# Shaping a minibinder against a KilA-N domain protein

The target is a bacterial protein containing a KilA-N DNA-binding domain. Its binding site is a long helical surface of mixed hydrophobic and polar side chains, faced by a 65-residue binder with two helices.

Target sequence: MEDQSLLSEETISNKIYFIRGQKVMLDRDLALLYGVETRILKQAVKRNISRFPEDFMFELNKSEFENWKSQIVISNSEKMGLRHIPAAFTEHGVLMLSSILKSDKAIQTNIQIMRIFTKVRQMLLDTTEIKVNILQIQKKLENHDKNIELVFSYLDELTEKKEDENERVKIGYKK

Starting binder: DEEILEEQKYQISMTKSEIKILEYQKKNVKSKKLKKELKEAIDFLKKFLPKLISYFEKLNKLLSQ

The two are predicted to dock like this:
């Protein structure tokens, strides 16, 4: 039987957190998924630090770290082992990290992570299609209203010409 | 409205970046199975990318009127 637990969509999705309003994955979880030691991953990032601006990777602050620890379900023994503040990688950070780690495991993991993010993109596309259709309907209604206004303006001008003497002030009409 | 356009710009950029990285990995992988999986992922994203761009352009045009 093949062991698919590390590369399953469910396993990867459980390692995606929301920190600073962004989807991120933590260095220790990425290291596990890529099949490398966290130390090796950190060294690769350090050698390529210019490729990891703050919008690709950031270190949690103390408050964020404590909040994250309170949300995960692990044993007290495992919590005691969480003394180092992790680095968080955004979507772009994860993609950049996968480009500098070249193992078959890292590439396989990157494909699975990409599939999860692509589901979000498909949801965005579906939502956008609905929004576009609604706006197109609204624009057609606006154009219809403008055409009606033009007709009434023309009718008012014709009425004023017929009532030329002293009845009503003509409403402007232009052709 | 501006937020939706910015999110779509981001997703277009992400999809382009993903294609580049997957193509680079495909060049460097030795496994026939993994090379096939990379090709399939790349082909999917290349079909998906024009759809993202098309809806971005439609939405942008409608919001700018």

Every structure and binding effect here is computed, and none is measured. Changes always refer to the binder, and each candidate is compared with the working design, the best one so far.

## Along the two binder helices

On helix 2, E37 grazes target I111 and L59 rests on target V132. Would skipping E37->P with L59->F mean missing a better binder?

No, predicted binding is about the same, so neither is kept. P37 still grazes I111, while F59 spreads over target K131, V132 and L135. A wider contact need not be a better one.

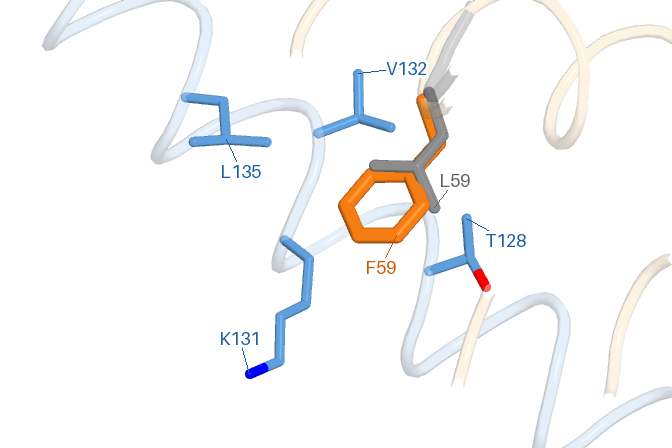
L59->F beside target K131, V132 and L135, with the old side chain gray, the new one orange and target residues blue. In every panel, a dashed line is a polar contact in that particular model; the text goes by what most predictions agree on, which may be fewer bonds.

Y55, on helix 2, lies against target L125 and E129. What consequence does Y55->V have?

Predicted binding becomes stronger, and V55 enters the working design. Valine keeps both partners and adds target T128, while binder L52 reaches L125. The smaller side chain probably lets the helices sit more snugly.

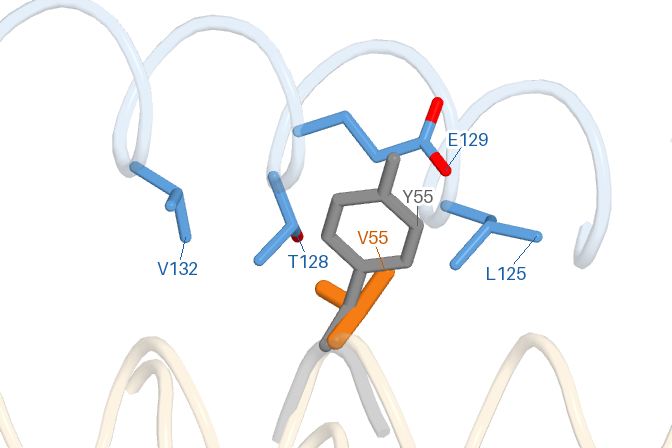
Y55->V beside target L125, T128 and E129.

S17, on helix 1, only brushes target L95. How would S17->W alter the interaction?

It likely wouldn't, so serine stays. Tryptophan covers target H92 and M96, and binder E7, Q8 and Q11 meet target L124. These contacts don't explain the flat result.

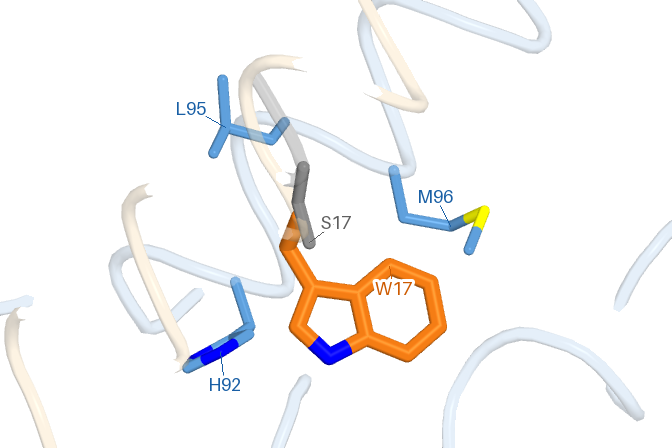
S17->W beside target H92, L95 and M96.

Q11, on helix 1, hydrogen-bonds to target R121, and L63, ending helix 2, skims target L135. Is Q11->N with L63->G an improvement or a regression?

Neither: it is predicted to perform on par and is set aside. N11 touches R121 without the bond, and G63 has no lasting contact, suggesting that both lost interactions are dispensable.

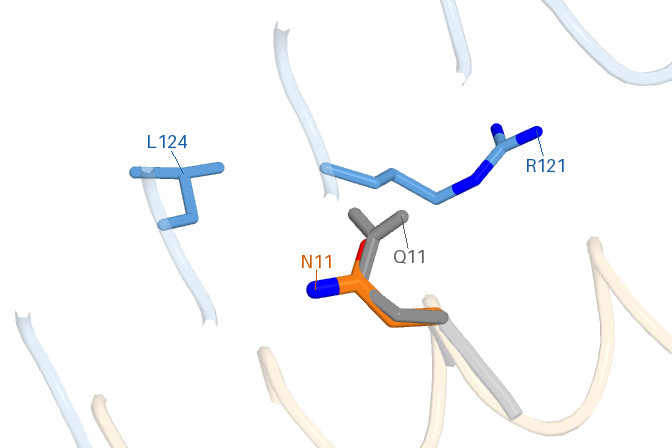
Q11->N beside target R121 and L124.

## Around target I107, I111 and R121

On helix 1, Q8 hydrogen-bonds to target T128, while Q25 bonds to target N110 and leans on I107. Suppose Q8->S and Q25->S are introduced: what happens?

Predicted binding decreases, and both glutamines stay. The complex cannot be modelled reliably, so its contacts are unknown. Serine may be too short at either position.

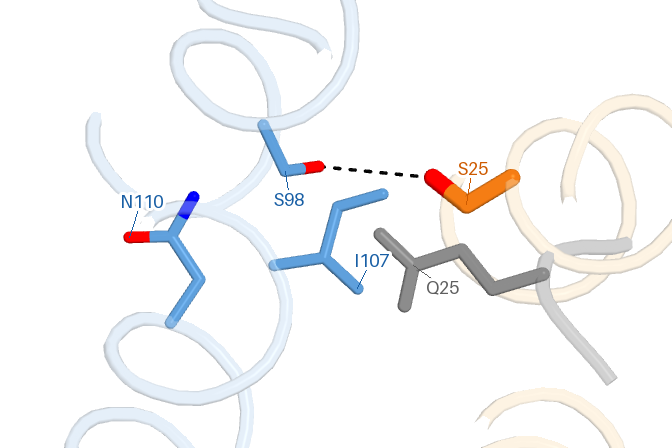
Q25->S beside target S98, I107 and N110.

L22, on helix 1, lightly touches target N110 and M114. Would dropping L22->Y mean missing a better binder?

Yes, predicted binding is far better, and Y22 is kept. The ring settles against target I111, plausibly filling space that leucine leaves open. Elsewhere, binder T15 and E37 gain hydrogen bonds to target R121 and Q108, respectively.

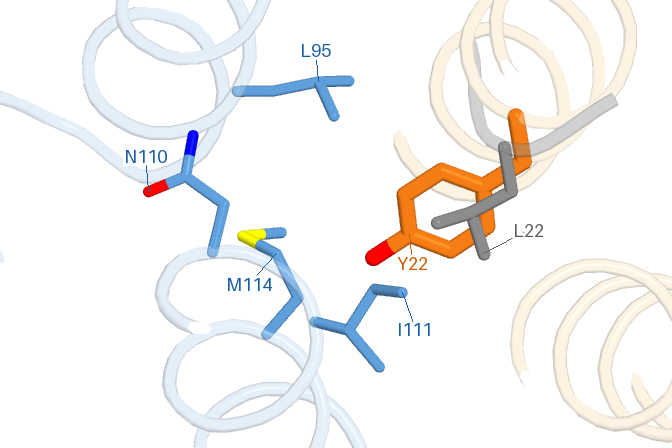
L22->Y beside target L95, I111 and M114.

E18, on helix 1, touches target L95 and M114 and forms a salt bridge with R121; L52, on helix 2, touches target L125. What consequence do E18->Q and L52->E have?

Predicted binding strengthens, and both are carried forward. Q18 keeps its neighbours and hydrogen-bonds to R121, while E52 still meets L125. Binder Y10 trades a bond to target E91 for one to H92. A neutral amide may suit the hydrophobic surroundings of position 18, but neither change is tested alone.

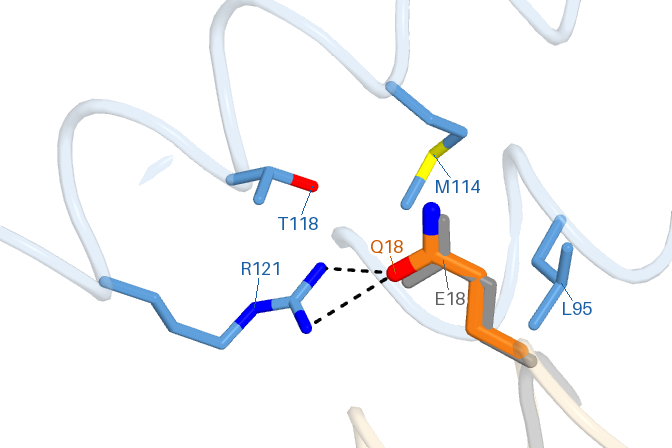
E18->Q beside target L95, M114 and R121.

S17 skims target H92 and L95, and F44, on helix 2, lies on target T118. How would S17->V with F44->Y alter the interaction?

It is predicted to weaken it greatly, so both are rejected. V17 meets H92, and Y44 gives up T118 for a hydrogen bond to target Q122. That lost packing may be costly, though valine's poor fit to helices could also contribute.

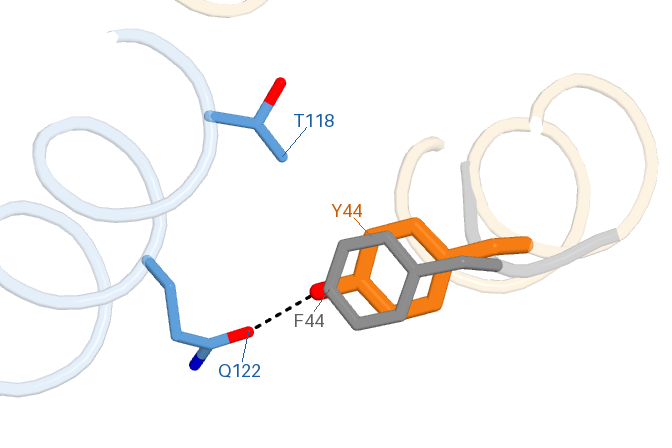
F44->Y beside target T118 and Q122.

Q11 rests on target R121, and L34, on helix 2, on target D104, I107 and Q108. Is Q11->Y with L34->Q an improvement or a regression?

A predicted regression, and it is discarded. Y11 adds target L124 and a hydrogen bond to target K23. Q34 bonds to the backbone of D104, but binder positions 25, 34 and 38 all lose I107. Uncovering that hydrophobic residue is a plausible cause.

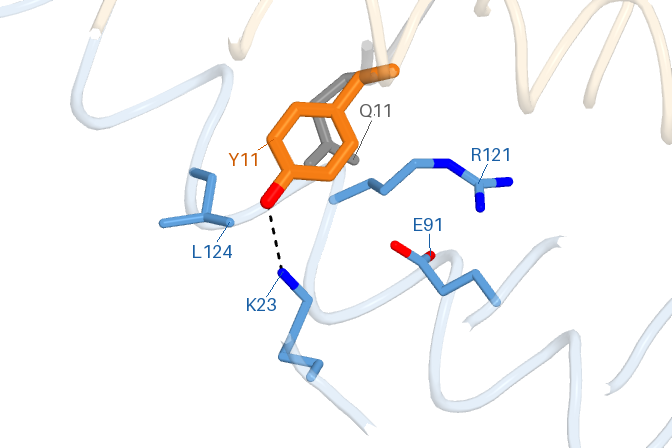
Q11->Y beside target K23, R121 and L124.

## From the C-terminal tip back to helix 1

L62, near the end of helix 2, contacts target V132 and Q136. If L62->V is introduced, what happens?

Predicted binding stays put, and leucine remains. Valine keeps Q136 and swaps V132 for target L135, apparently an even trade.

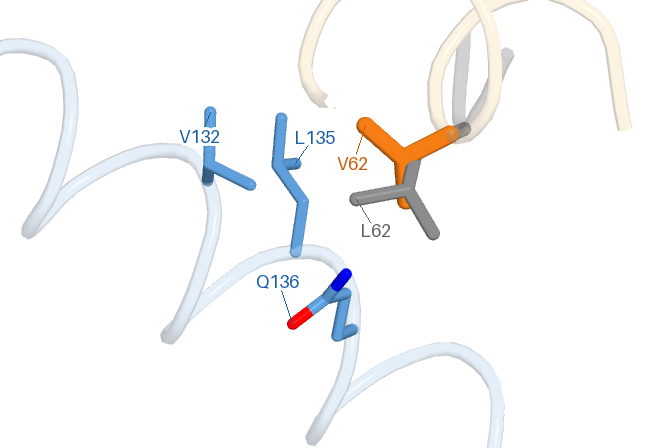
L62->V beside target V132, L135 and Q136.

M14, on helix 1, spans target E91, H92, L95 and R121; L38, on helix 2, covers target I107 and I111. Would omitting M14->T with L38->R mean missing a better binder?

No, predicted binding declines, so the pair is dropped. T14 reaches only E91 and H92, and R38 leaves both isoleucines to bond with target S98. Either loss of hydrophobic contact could be responsible.

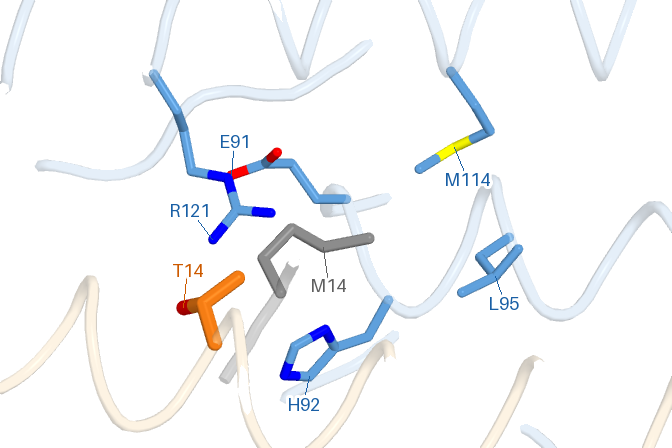
M14->T beside target E91, H92, L95 and R121.

Q25 now hydrogen-bonds to target S98 and touches I107. What consequence does Q25->L have?

Predicted binding becomes much weaker, and glutamine stays. No dependable binding arrangement emerges, so the reason is uncertain, but leucine's side chain cannot supply the bond to S98.

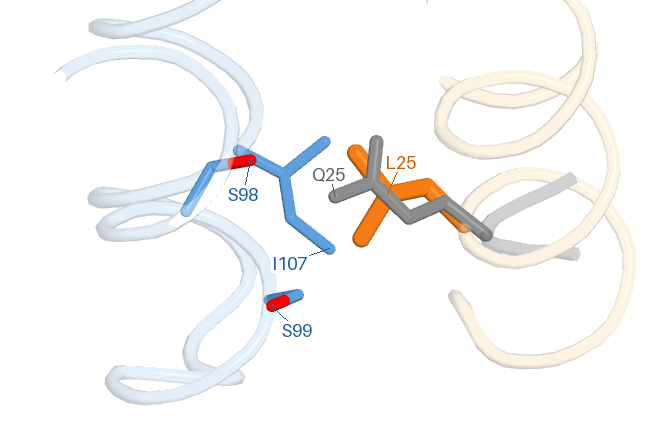
Q25->L laid onto the earlier design's pose, beside target S98, S99 and I107.

Y10, on helix 1, stacks against and hydrogen-bonds to target H92; V55 contacts target L125, T128 and E129. How would Y10->R with V55->Y alter the interaction?

It is expected to weaken it, and neither is kept. R10 only grazes target Q22 and H92. Y55 bonds to E129 but loses T128. This fits the earlier preference for valine, although loosening the hold on H92 may matter too.

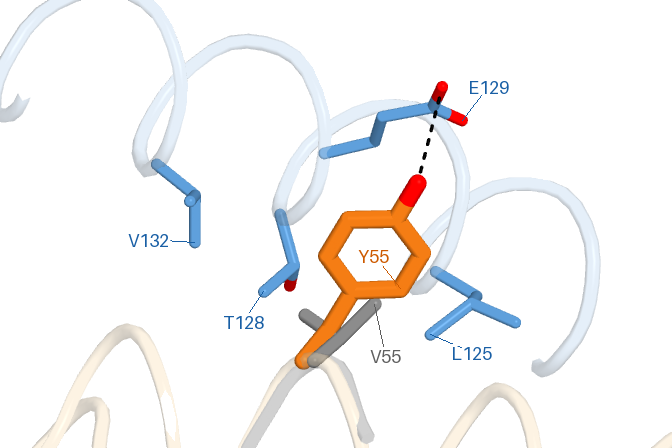
V55->Y beside target L125, T128 and E129.

E7, early in helix 1, brushes target L124. Is E7->D an improvement or a regression?

Neither: predicted binding is on par, and E7 stays. The shorter aspartate makes no persistent contact, so this position probably contributes little.

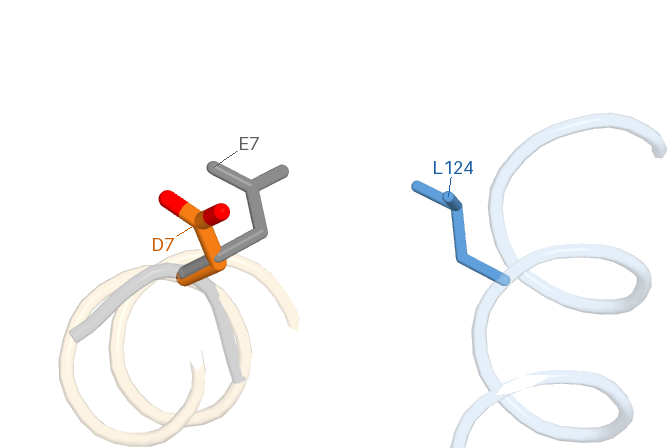
E7->D beside target L124.

## Helix 2 and position 25

On helix 2, F48 lies across target R121, Q122 and L125, while F56 has no regular target partner. With F48->L and F56->Y, what happens?

Predicted binding holds steady, and the working design stands. L48 merely skims those residues and target T118, Y56 remains out of contact, and binder S17 gains a bond to target H92. The ring at 48 may matter less than its contacts suggest.

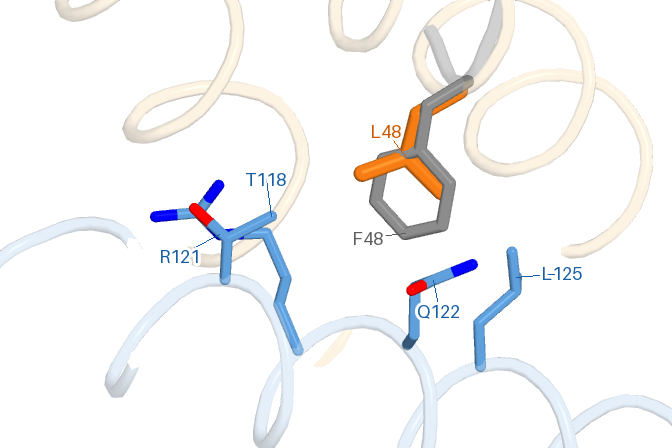
F48->L beside target T118, R121, Q122 and L125.

Q25 bonds to target S98 and touches I107, and E52 touches target L125. Would passing over Q25->L with E52->F mean missing a better binder?

No, predicted binding falls sharply, and the pair is dropped. L25 touches S98 without bonding, and binder positions 25 and 38 both lose I107. F52 adds target R121. Since Q25->L alone also fares much worse, it is the likelier cause.

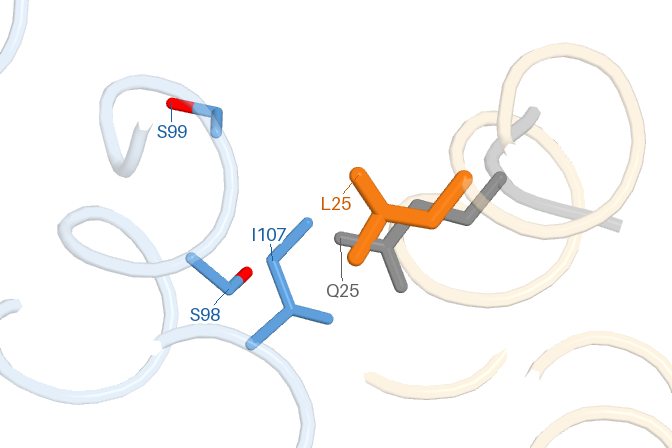
Q25->L beside target S98, S99 and I107.

Q25 has those same partners, and L38 covers target I107 and I111. What consequence do Q25->N and L38->F have?

Predicted binding becomes stronger, and both are kept. N25 preserves the S98 bond and touches target S99, while F38 covers both isoleucines. Binder E37 gains a salt bridge to target R115. A shorter amide and a larger ring may complement each other, but their effects cannot be separated.

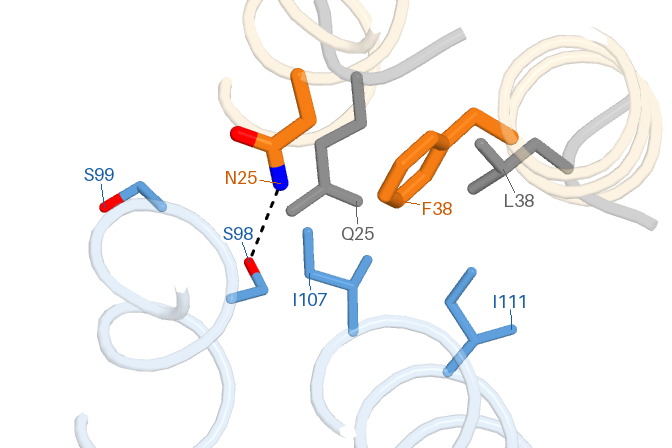
Q25->N and L38->F beside target S98, S99, I107 and I111.

## What the target wants

That candidate is the best overall, carrying E18->Q, L22->Y, Q25->N, L38->F, L52->E and Y55->V. It is predicted to bind far better than the start, with a confidently modelled interface.

Final binder: DEEILEEQKYQISMTKSQIKIYEYNKKNVKSKKLKKEFKEAIDFLKKFLPKEISVFEKLNKLLSQ

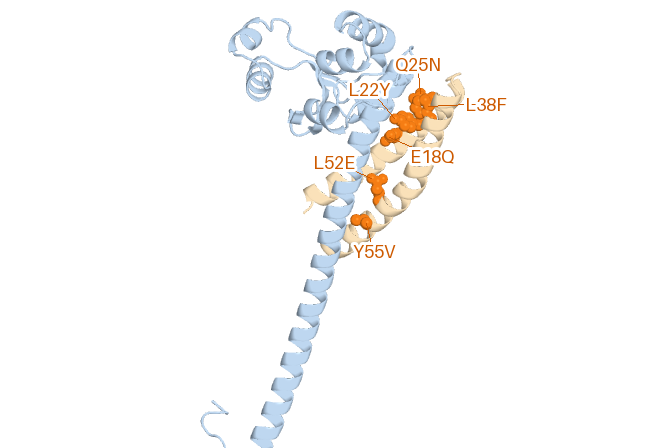
The final complex, with the target pale blue, the binder pale orange and side chains that differ from the start as orange spheres.

The predictions most clearly favor tyrosine at binder position 22, which ends up against target L95 and M114, compact valine at 55, and an amide at 25 that bonds to target S98.

Paired changes more tentatively favor hydrophobic residues at binder 34 and 38 over the target's I107 and I111 patch, Y10 on target H92, M14 on target L95, Q18 beside target R121 and F44 on target T118. Binder positions 7, 48, 59, 62 and 63 tolerate the replacements tried.

The predictions argue against leucine at 25, and against trading hydrophobic packing for a new hydrogen bond, as happens in the weaker candidates with Q34, R38 or Y44.